# A minibinder along the strand edge of a zebra mussel cystatin

A tryptophan sits just past the end of a helix in the cystatin domain-containing protein of Dreissena polymorpha. It marks one side of a site where that helix runs beside an exposed β-strand, the surface occupied here by a 71-residue minibinder. All structures and outcomes below were computed from models of the interface, not measured.

Target sequence: MASPQSIPGGWTKRDPNDKTIVELAKKAAQQMWPDRVFERVVDAYSQVVDGTNYRIDILLSKTKNDRVHVKYEVHILEPLPAQ

Starting binder: MTEEQKKAVKLFEEFQELFKKMKDSGMSPEEKMRIFMNAVRIIKKLIRKDPKLKYIDKGKLLVNAIPKEEQ

This is the structural model for those sequences.
Amino acid sequence: MASPQSIPGGWTKRDPNDKTIVELAKKAAQQMWPDRVFERVVDAYSQVVDGTNYRIDILLSKTKNDRVHVKYEVHILEPLPAQ
Amino acid sequence: MTEEQKKAVKLFEEFQELFKKMKDSGMSPEEKMRIFMNAVRIIKKLIRKDPKLKYIDKGKLLVNAIPKEEQ
């Protein structure tokens, strides 16, 4: 069981296997690299300030079974829904 | 939508396209982050000025990608 942890600056550590985090990371990866394979989330943090900011480390590869994985730190603004 | 709301939505879309282009550029991580944080500030300011603003395509995100060393 993973517990959120507060980090200086208001960032909360998130479980890399949390379904919400994984789905958001997949959406971000599909948006930015539609031709790559999403492998997994390595680490994740969130900060709730007028919507939600995320900092997520992800692994991608160019093709399935590719031994070479590229790690990206993605910063995401998920804006508030229209009101 | 008002003309101001249309402009805000277009700006958000332009930011999305900018960050797609920047991910493969030679721009430093620090410069990418500075531009991203500025874009975030602008978007949040627009939301505070017009809470009814539908400036974001539903289901789309603003994403900045910074490569990390991984072996």
């Amino acid at each position: 069981m993973a517990s959120p942890q507060s980090i200086p600056g208001g960032w909360t550590k998130r479980d890399p296997n949390d379904k919400t985090i994984v789905e958001l990371a997949k959406k971000a990866a599909q948006q930015m690299w539609p031709d790559r394979v999403f492998e997994r989330v390595v680490d994740a943090y969130s900060q709730v300030v007028d919507g939600t900011n995320y900092r997520i480390d992800i692994l991608l590869s160019k093709t399935k079974n590719d031994r070479v994985h590229v790690k990206y730190e993605v910063h995401i603004l998920e804006p508030l829904p229209a009101q | 939508m008002t003309e101001e709301q249309k402009k805000a939505v277009k700006l958000f879309e332009e930011f999305q396209e900018l960050f797609k282009k920047m991910k493969d550029s030679g721009m430093s991580p620090e410069e990418k982050m500075r531009i991203f944080m500025n874009a975030v500030r602008i978007i949040k300011k627009l939301i505070r000025k017009d809470p009814k603003l539908k400036y974001i395509d539903k289901g789309k995100l603003l994403v900045n990608a910074i490569p990390k060393e991984e072996q």

In the starting model, binder residues 62 to 68 formed a strand that paired with the target's strand from Lys71 to Leu77. The binder's first helix lay against target Gln31, Met32 and Trp33, while its second reached His75, Leu77 and Asp50. Each trial applied several substitutions together to the running best, so no single substitution's effect was isolated.

## The paired strands

Trial 1 combined Y55E, N64L and P67M. Once these were made, the predicted interaction with the target was strengthened. Binder Leu64 kept the asparagine's backbone hydrogen bond to target His75 and added side-chain packing there. Binder Met67 touched target Val70 as well as Tyr72, and binder Glu69 gained backbone pairing and a salt bridge with target Lys71. Proline suits strands poorly, so its removal may have helped the pairing extend. Binder position 55 made no lasting contact before or after. All three substitutions were carried forward.

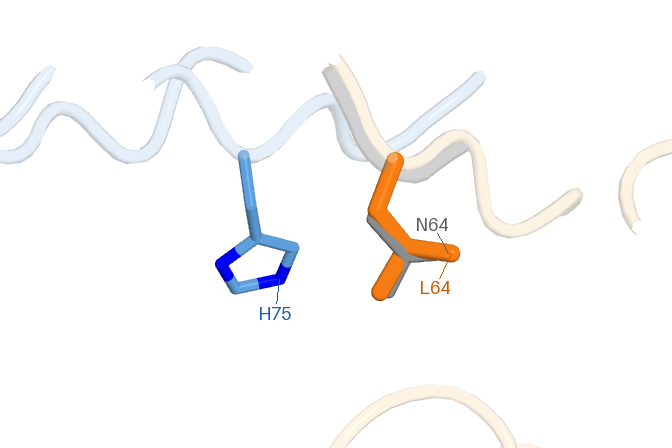
N64L beside target His75, with the old side chain in gray, the new one in orange and the target in blue. In every panel, a dashed line is a polar contact in that particular model; the text counts only contacts that most of the models share.

Trial 2 paired K23N with E69R, a change best thought of as a large downgrade to predicted binding. The shorter binder Asn23 still met target Met32 but no longer reached Trp33. Binder Arg69 kept its backbone bond to target Lys71, but the salt bridge gave way to neighbouring positive charges. Both lost packing and repulsion probably contributed.

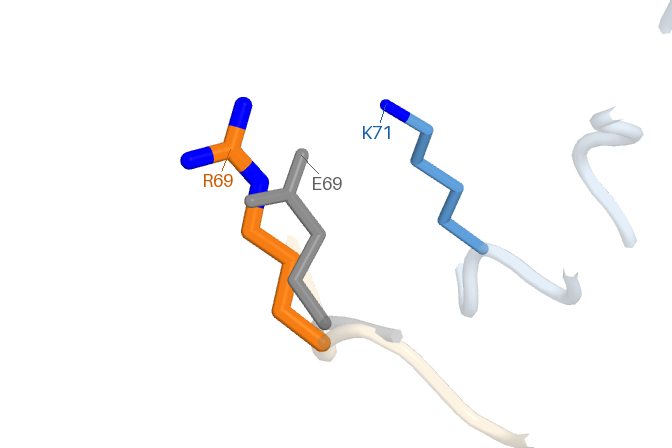
E69R beside target Lys71.

Trial 3 introduced K58Y, L62F and E70T. With these, the binder's modelled hold on the target was essentially unchanged. Binder Phe62 paired with and rested against target Leu77 as leucine had, suggesting room for a larger nonpolar group. Binder Tyr58 lost a backbone bond to target Lys27, and binder Thr70 only grazed the target around Val70. Gains elsewhere, including a bond from binder Lys23 to target Met32, may have offset the losses. The trial 1 design remained the running best.

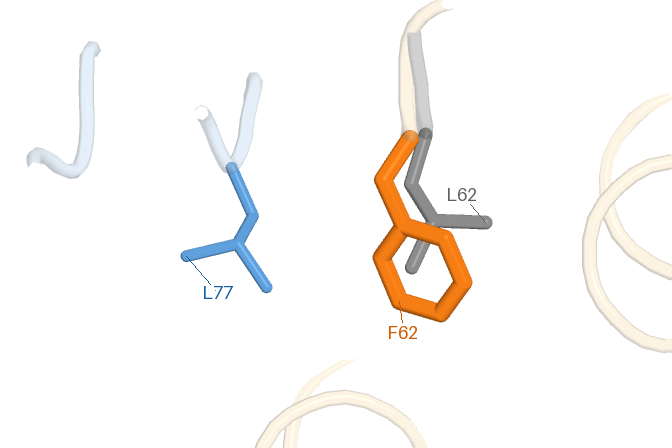
L62F beside target Leu77.

Trial 4 made L62V, A65R and E70S. According to the prediction, this variant bound far worse than the running best. It could not be placed reliably, leaving only the old contacts to interpret. Binder Ala65 had nestled against target Trp33, where a long, charged arginine may not fit. The smaller valine and serine could also have reduced packing on target Leu77 and Val70, respectively.

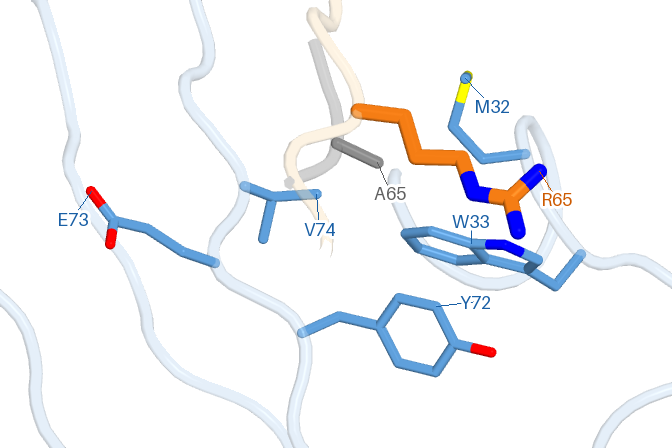
A65R among target Met32, Trp33, Tyr72, Glu73 and Val74.

## The binder's helices and the strand beside them

Trial 5 combined F36D, K44A and E69Y. Once they were made, the predicted interaction was severely undermined, and no trustworthy complex emerged. Binder Phe36 had covered target His75 and Ile76, binder Lys44 had bonded to the backbone of target Val49 and Asp50, and binder Glu69 had balanced the charge of target Lys71. Each replacement removed the chemistry behind those contacts, so any could have been responsible.

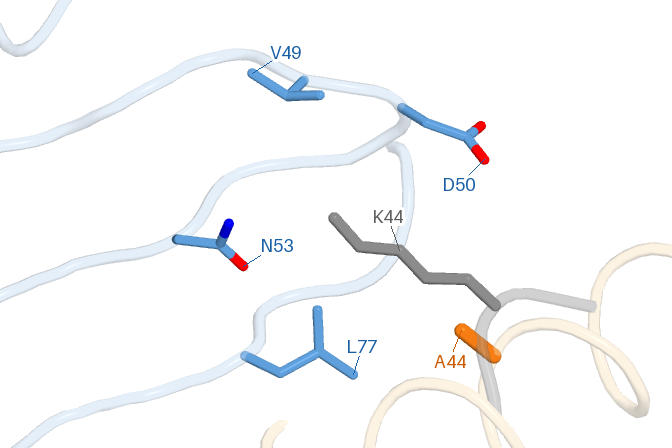
K44A laid onto the earlier design's pose, near target Val49, Asp50, Asn53 and Leu77.

Trial 6 brought in K23Y, L64R and I66L, which amounted to a major downgrade to computed binding. The variant's position on the target was uncertain. Arginine put a charge where binder Leu64 had lain against target His75, and a rigid tyrosine replaced the flexible binder Lys23 beside target Met32 and Trp33. Either might have fitted poorly. Binder Ile66 had bonded to target Glu73 only through its backbone, though its β-branched side chain may have favored the strand shape.

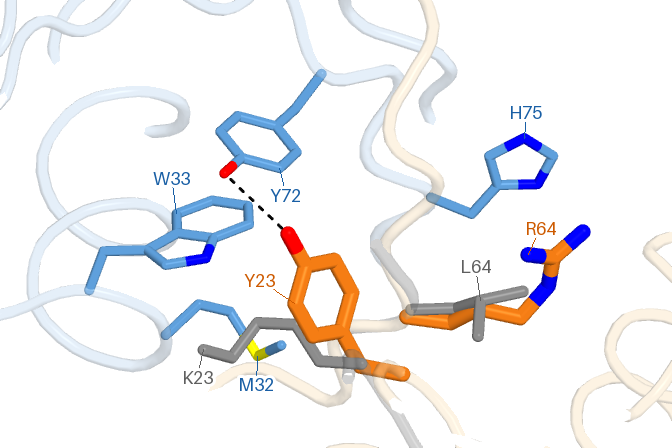
K23Y and L64R with target Met32, Trp33, Tyr72 and His75.

Trial 7 tested Q16E, K44N and L64D. With these, the predicted hold loosened sharply, leaving no dependable arrangement to inspect. Asparagine was probably too short to reach target Val49 and Asp50 as binder Lys44 had. Aspartate, a poor strand former, was also unlikely to reproduce the packing of binder Leu64 on target His75. Binder Gln16 had only brushed target Gln31.

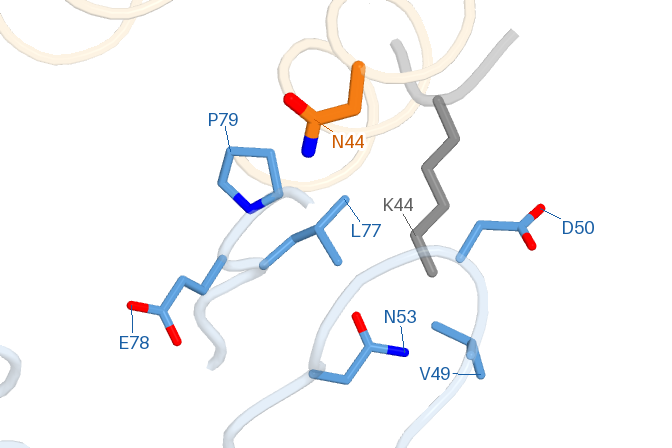
K44N near target Val49, Asp50, Asn53 and Leu77.

## The face of the target's helix

Trial 8 made K20H, F36L and L61I. The variant was predicted to bind far worse than the running best, and its placement was unresolved. Binder Leu61 had sat among target Leu24, Lys27, Ala28 and Ile76, between helix and strand. Isoleucine branches closer to the backbone and may have fitted that hollow badly. Shrinking binder Phe36 could also have cost packing, whereas binder Lys20 had made only glancing contact.

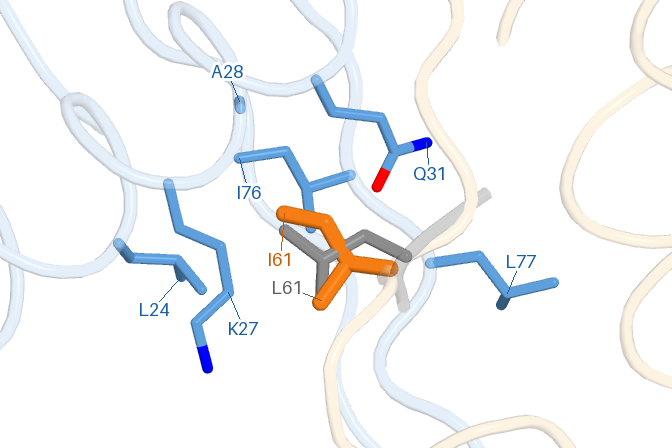
L61I among target Leu24, Lys27, Ala28, Gln31, Ile76 and Leu77.

Trial 9 paired F19Y with A65E and proved a steep downgrade to predicted binding, without a reliable model of the complex. Binder Phe19 had merely skimmed target Met32, although an added hydroxyl might have disturbed the binder's own packing. As in trial 4, a long, charged residue replaced binder Ala65, supporting the inference that the spot beside target Trp33 suited something small.

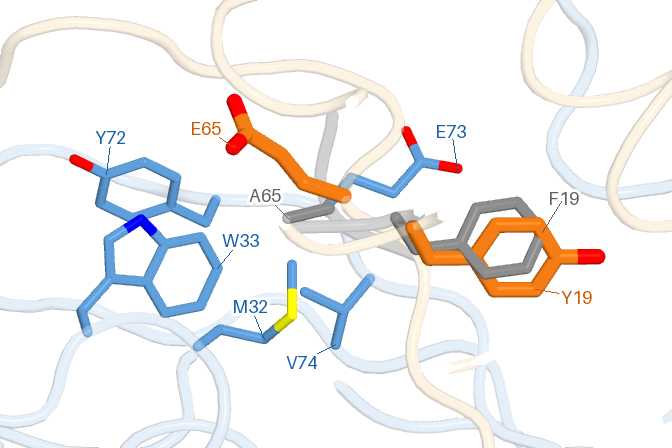
A65E and F19Y with target Met32, Trp33, Tyr72, Glu73 and Val74.

Trial 10 introduced F19I, V63A and E70Q. With them, the computed hold loosened greatly, and the binder found no well-defined position. Binder Val63 had bridged Ala28 and Met32 on the target's helix and Val74 and Ile76 on its strand. Alanine would probably leave a gap in that hydrophobic cluster, though the other substitutions, near target Met32 and Val70, may have shared the cost.

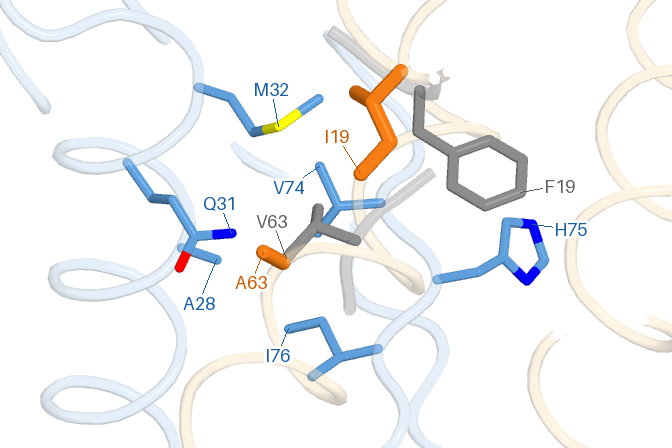
V63A and F19I laid onto the earlier design's pose, near target Ala28, Met32, Val74 and Ile76.

## The end of the target's strand and its neighbouring loops

Trial 11 applied F36Y, K54R and M67K, still to the trial 1 design. According to the prediction, this variant bound better than the running best. Binder Tyr36 kept a ring against target His75 and added hydrogen bonds to the backbone of His75, Ile76 and Leu77, suggesting that its hydroxyl satisfied polar groups that phenylalanine could not. Binder Arg54 reached target Pro79 as well as Leu80, and binder Lys67 preserved the packing on target Val70 and Tyr72. This became the running best.

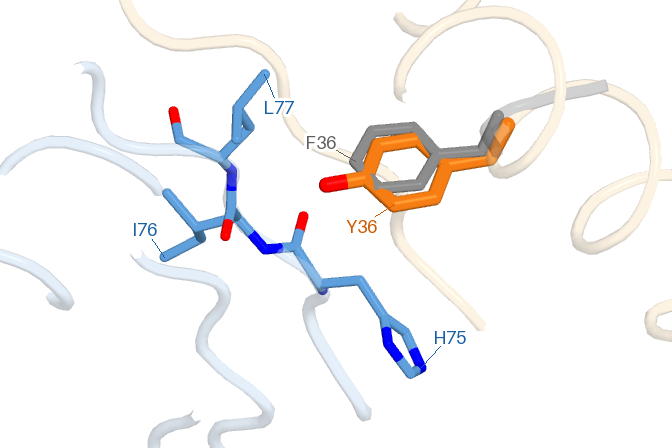
F36Y beside target His75, Ile76 and Leu77.

Trial 12 paired R34E with D57L. Once both were made, the modelled interaction was strengthened. Binder Asp57 had lacked a consistent partner on the target, whereas leucine settled against target Pro79, whose nonpolar ring plausibly suited it. Binder Gln16 and Lys20 also engaged target Gln31, although binder Tyr36 lost its bond to target His75. Binder position 34 stayed off the interface, so any effect there was presumably indirect. Both substitutions were carried forward.

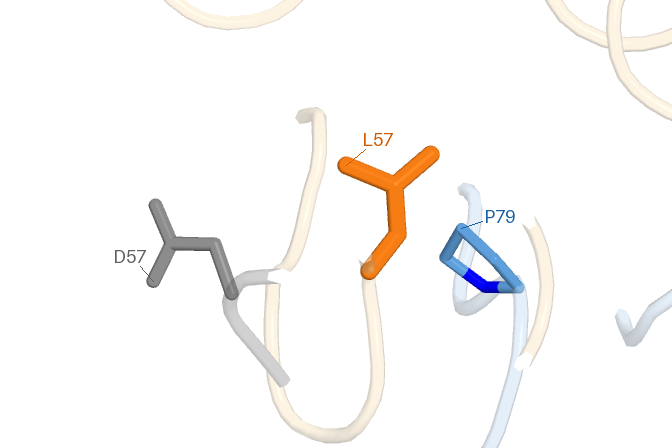
D57L beside target Pro79, with the old binder laid onto the new pose.

Trial 13 combined K44F and K60R, which counted as a downgrade to predicted binding. Binder Lys44 had donated hydrogen bonds to target Asn53 and the backbone of Val49. Phenylalanine lay against those residues, plus Asp50 and Leu77, but could not bond to them, so extra packing apparently did not replace the polar interactions. Binder position 60 remained at the fringe.

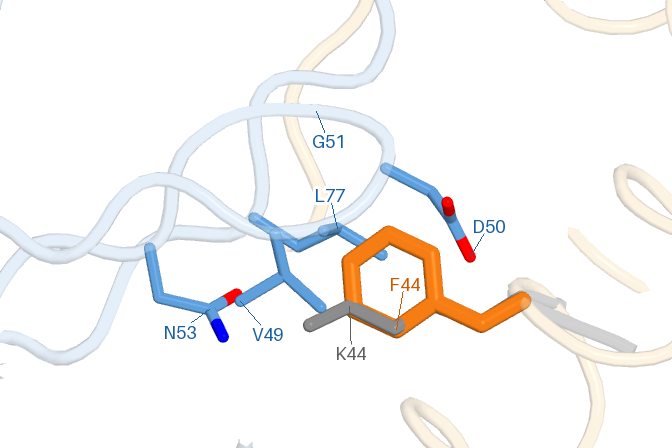
K44F among target Val49, Asp50, Gly51, Asn53 and Leu77.

Trial 14 made M33Y and K60Y. With these, the expected hold stayed about the same, and neither was kept. Binder Tyr33 took over the methionine's contact with target His75, while binder Tyr60 hardly met the target, like the lysine before it. Binder Gln16 let go of target Gln31 and binder Leu62 lost its packing on target Leu77, with no evident net penalty.

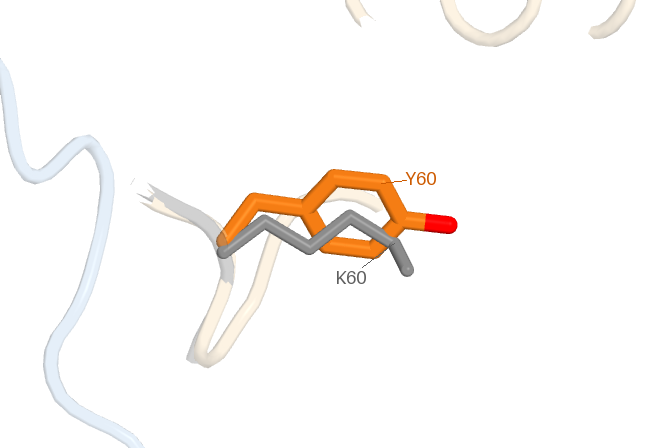
K60Y, with no target residue close enough to be drawn.

Trial 15 tested M33S, Y36W and K58F. The prediction had this variant binding worse than the running best. Binder Ser33 fell short of target His75. Binder Trp36 spread across target His75, Ile76 and Leu77 but lacked the tyrosine's hydrogen bonds, so bulk again seemed a poor exchange for bonding. Binder Phe58 kept target Leu80 but lost Ala82, and binder Gly59 no longer paired with the Leu80 backbone.

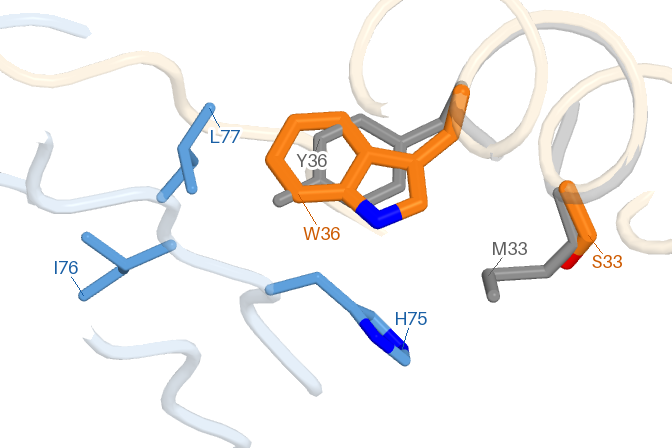
Y36W and M33S with target His75, Ile76 and Leu77.

## Around target His75 and Leu77

Trial 16 combined K44R, L62Y and I66K. Once these were in place, the predicted interaction was badly undermined. Yet binder Arg44 and Tyr62 reproduced their predecessors' contacts, and binder Lys66 added a salt bridge to target Glu73. Elsewhere, binder Gln16 and Tyr36 lost bonds to target Gln31 and Ile76, respectively, and binder Leu64 lost its packing on target His75. The contacts did not explain so large a drop.

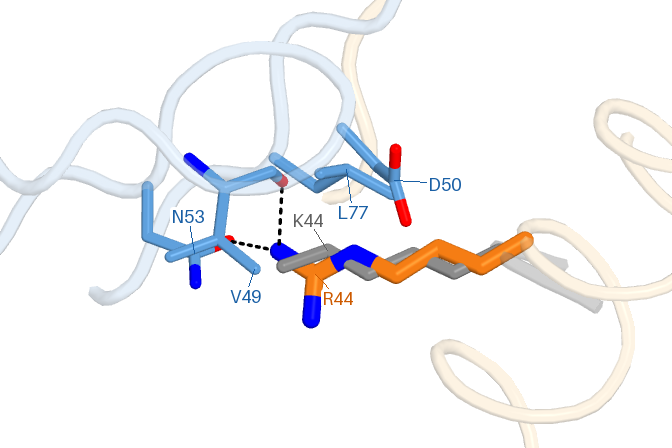
K44R near target Val49, Asp50, Asn53 and Leu77.

Trial 17 introduced Y36F, R48K and L64E, together a downgrade to computed binding. Restoring binder Phe36 removed the bonds to the backbone of target Ile76 and Leu77. Binder Lys48, though still positive, lost the arginine's salt bridge with target Asp50, perhaps for lack of reach. Binder Glu64 stayed paired with target His75 but no longer packed against it. Each loss could have contributed.

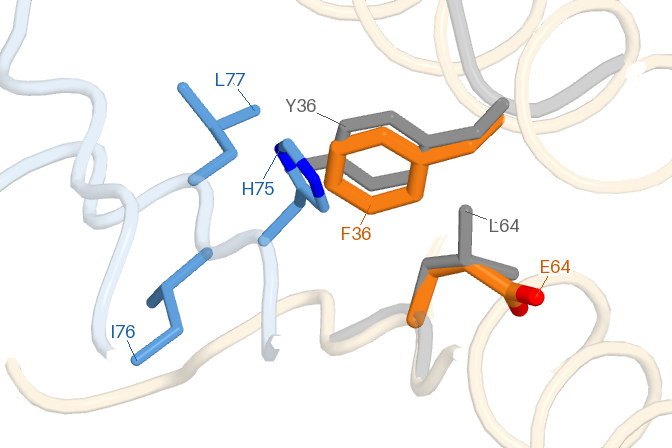
Y36F and L64E with target His75, Ile76 and Leu77.

Trial 18 made G59A, L64F and A65S. With them, the modelled hold was about unchanged, and the running best stood. Binder Ala59 kept its backbone bonds to target Lys27 and Leu80 and added contact with Ala82. Binder Phe64 still lay on target His75, and binder Ser65 on target Trp33, although binder Tyr36 lost its bond to target Ile76. Swapping small for small and nonpolar for nonpolar appeared to be tolerated here.

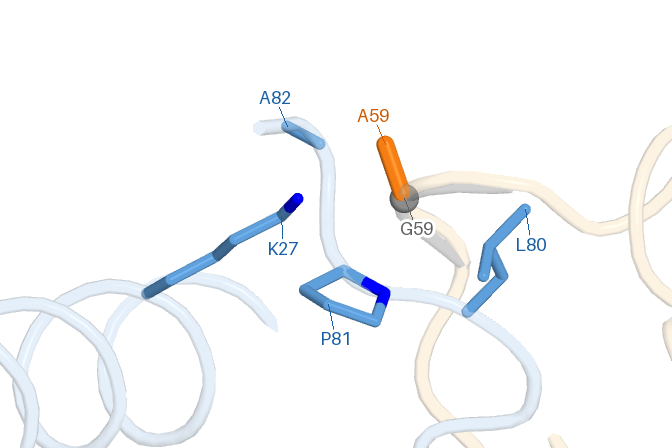
G59A near target Lys27, Leu80, Pro81 and Ala82.

Trial 19 tested K20Q, G59P and L62N. According to the prediction, the variant bound far worse than the running best. Binder Pro59 lost the backbone bond to target Leu80, possibly because proline restricts the loop and has no amide hydrogen to donate. Binder Asn62 stayed paired with target Leu77 but gave up its nonpolar packing. A new bond from binder Gln20 to the backbone of target Gln31 evidently did not compensate.

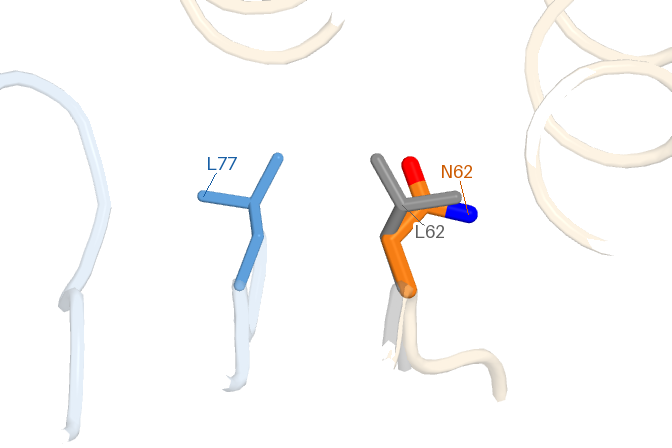
L62N beside target Leu77.

## The whole interface

The overall best was the trial 12 design, predicted to bind far better than the start. It carried R34E, F36Y, K54R, Y55E, D57L, N64L and P67K, the last by way of methionine.

Final binder: MTEEQKKAVKLFEEFQELFKKMKDSGMSPEEKMEIYMNAVRIIKKLIRKDPKLREILKGKLLVLAIKKEEQ

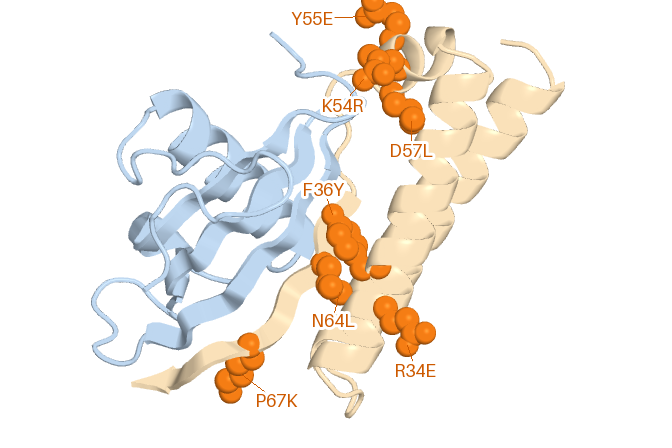
The final complex, with the target in pale blue, the binder in pale orange and the side chains that differ from the start as orange spheres.

As far as grouped substitutions could show, the predictions favored a proline-free binder strand paired along the target from His69 to Leu77. Binder Leu61 and Val63 filled the hydrophobic seam between the target's helix and strand. Leucine or phenylalanine suited binder positions 62 and 64, alanine or serine suited position 65 beside target Trp33, and glutamate suited position 69 opposite target Lys71.

Around that strand, the predictions favored binder Tyr36 and Lys44 for hydrogen bonds to the target's backbone, Arg48 facing target Asp50, and Lys23 lying across target Met32 and Trp33. They also favored leucine at binder position 57 against target Pro79, a side chain at 33 long enough to reach target His75, and glycine or alanine at 59.

The changes to avoid, on these predictions, were charges at binder positions 64 and 65, a positive residue at 69, proline at 59, smaller or differently branched side chains in the seam, and aromatic bulk gained at the expense of hydrogen bonds at 36 and 44.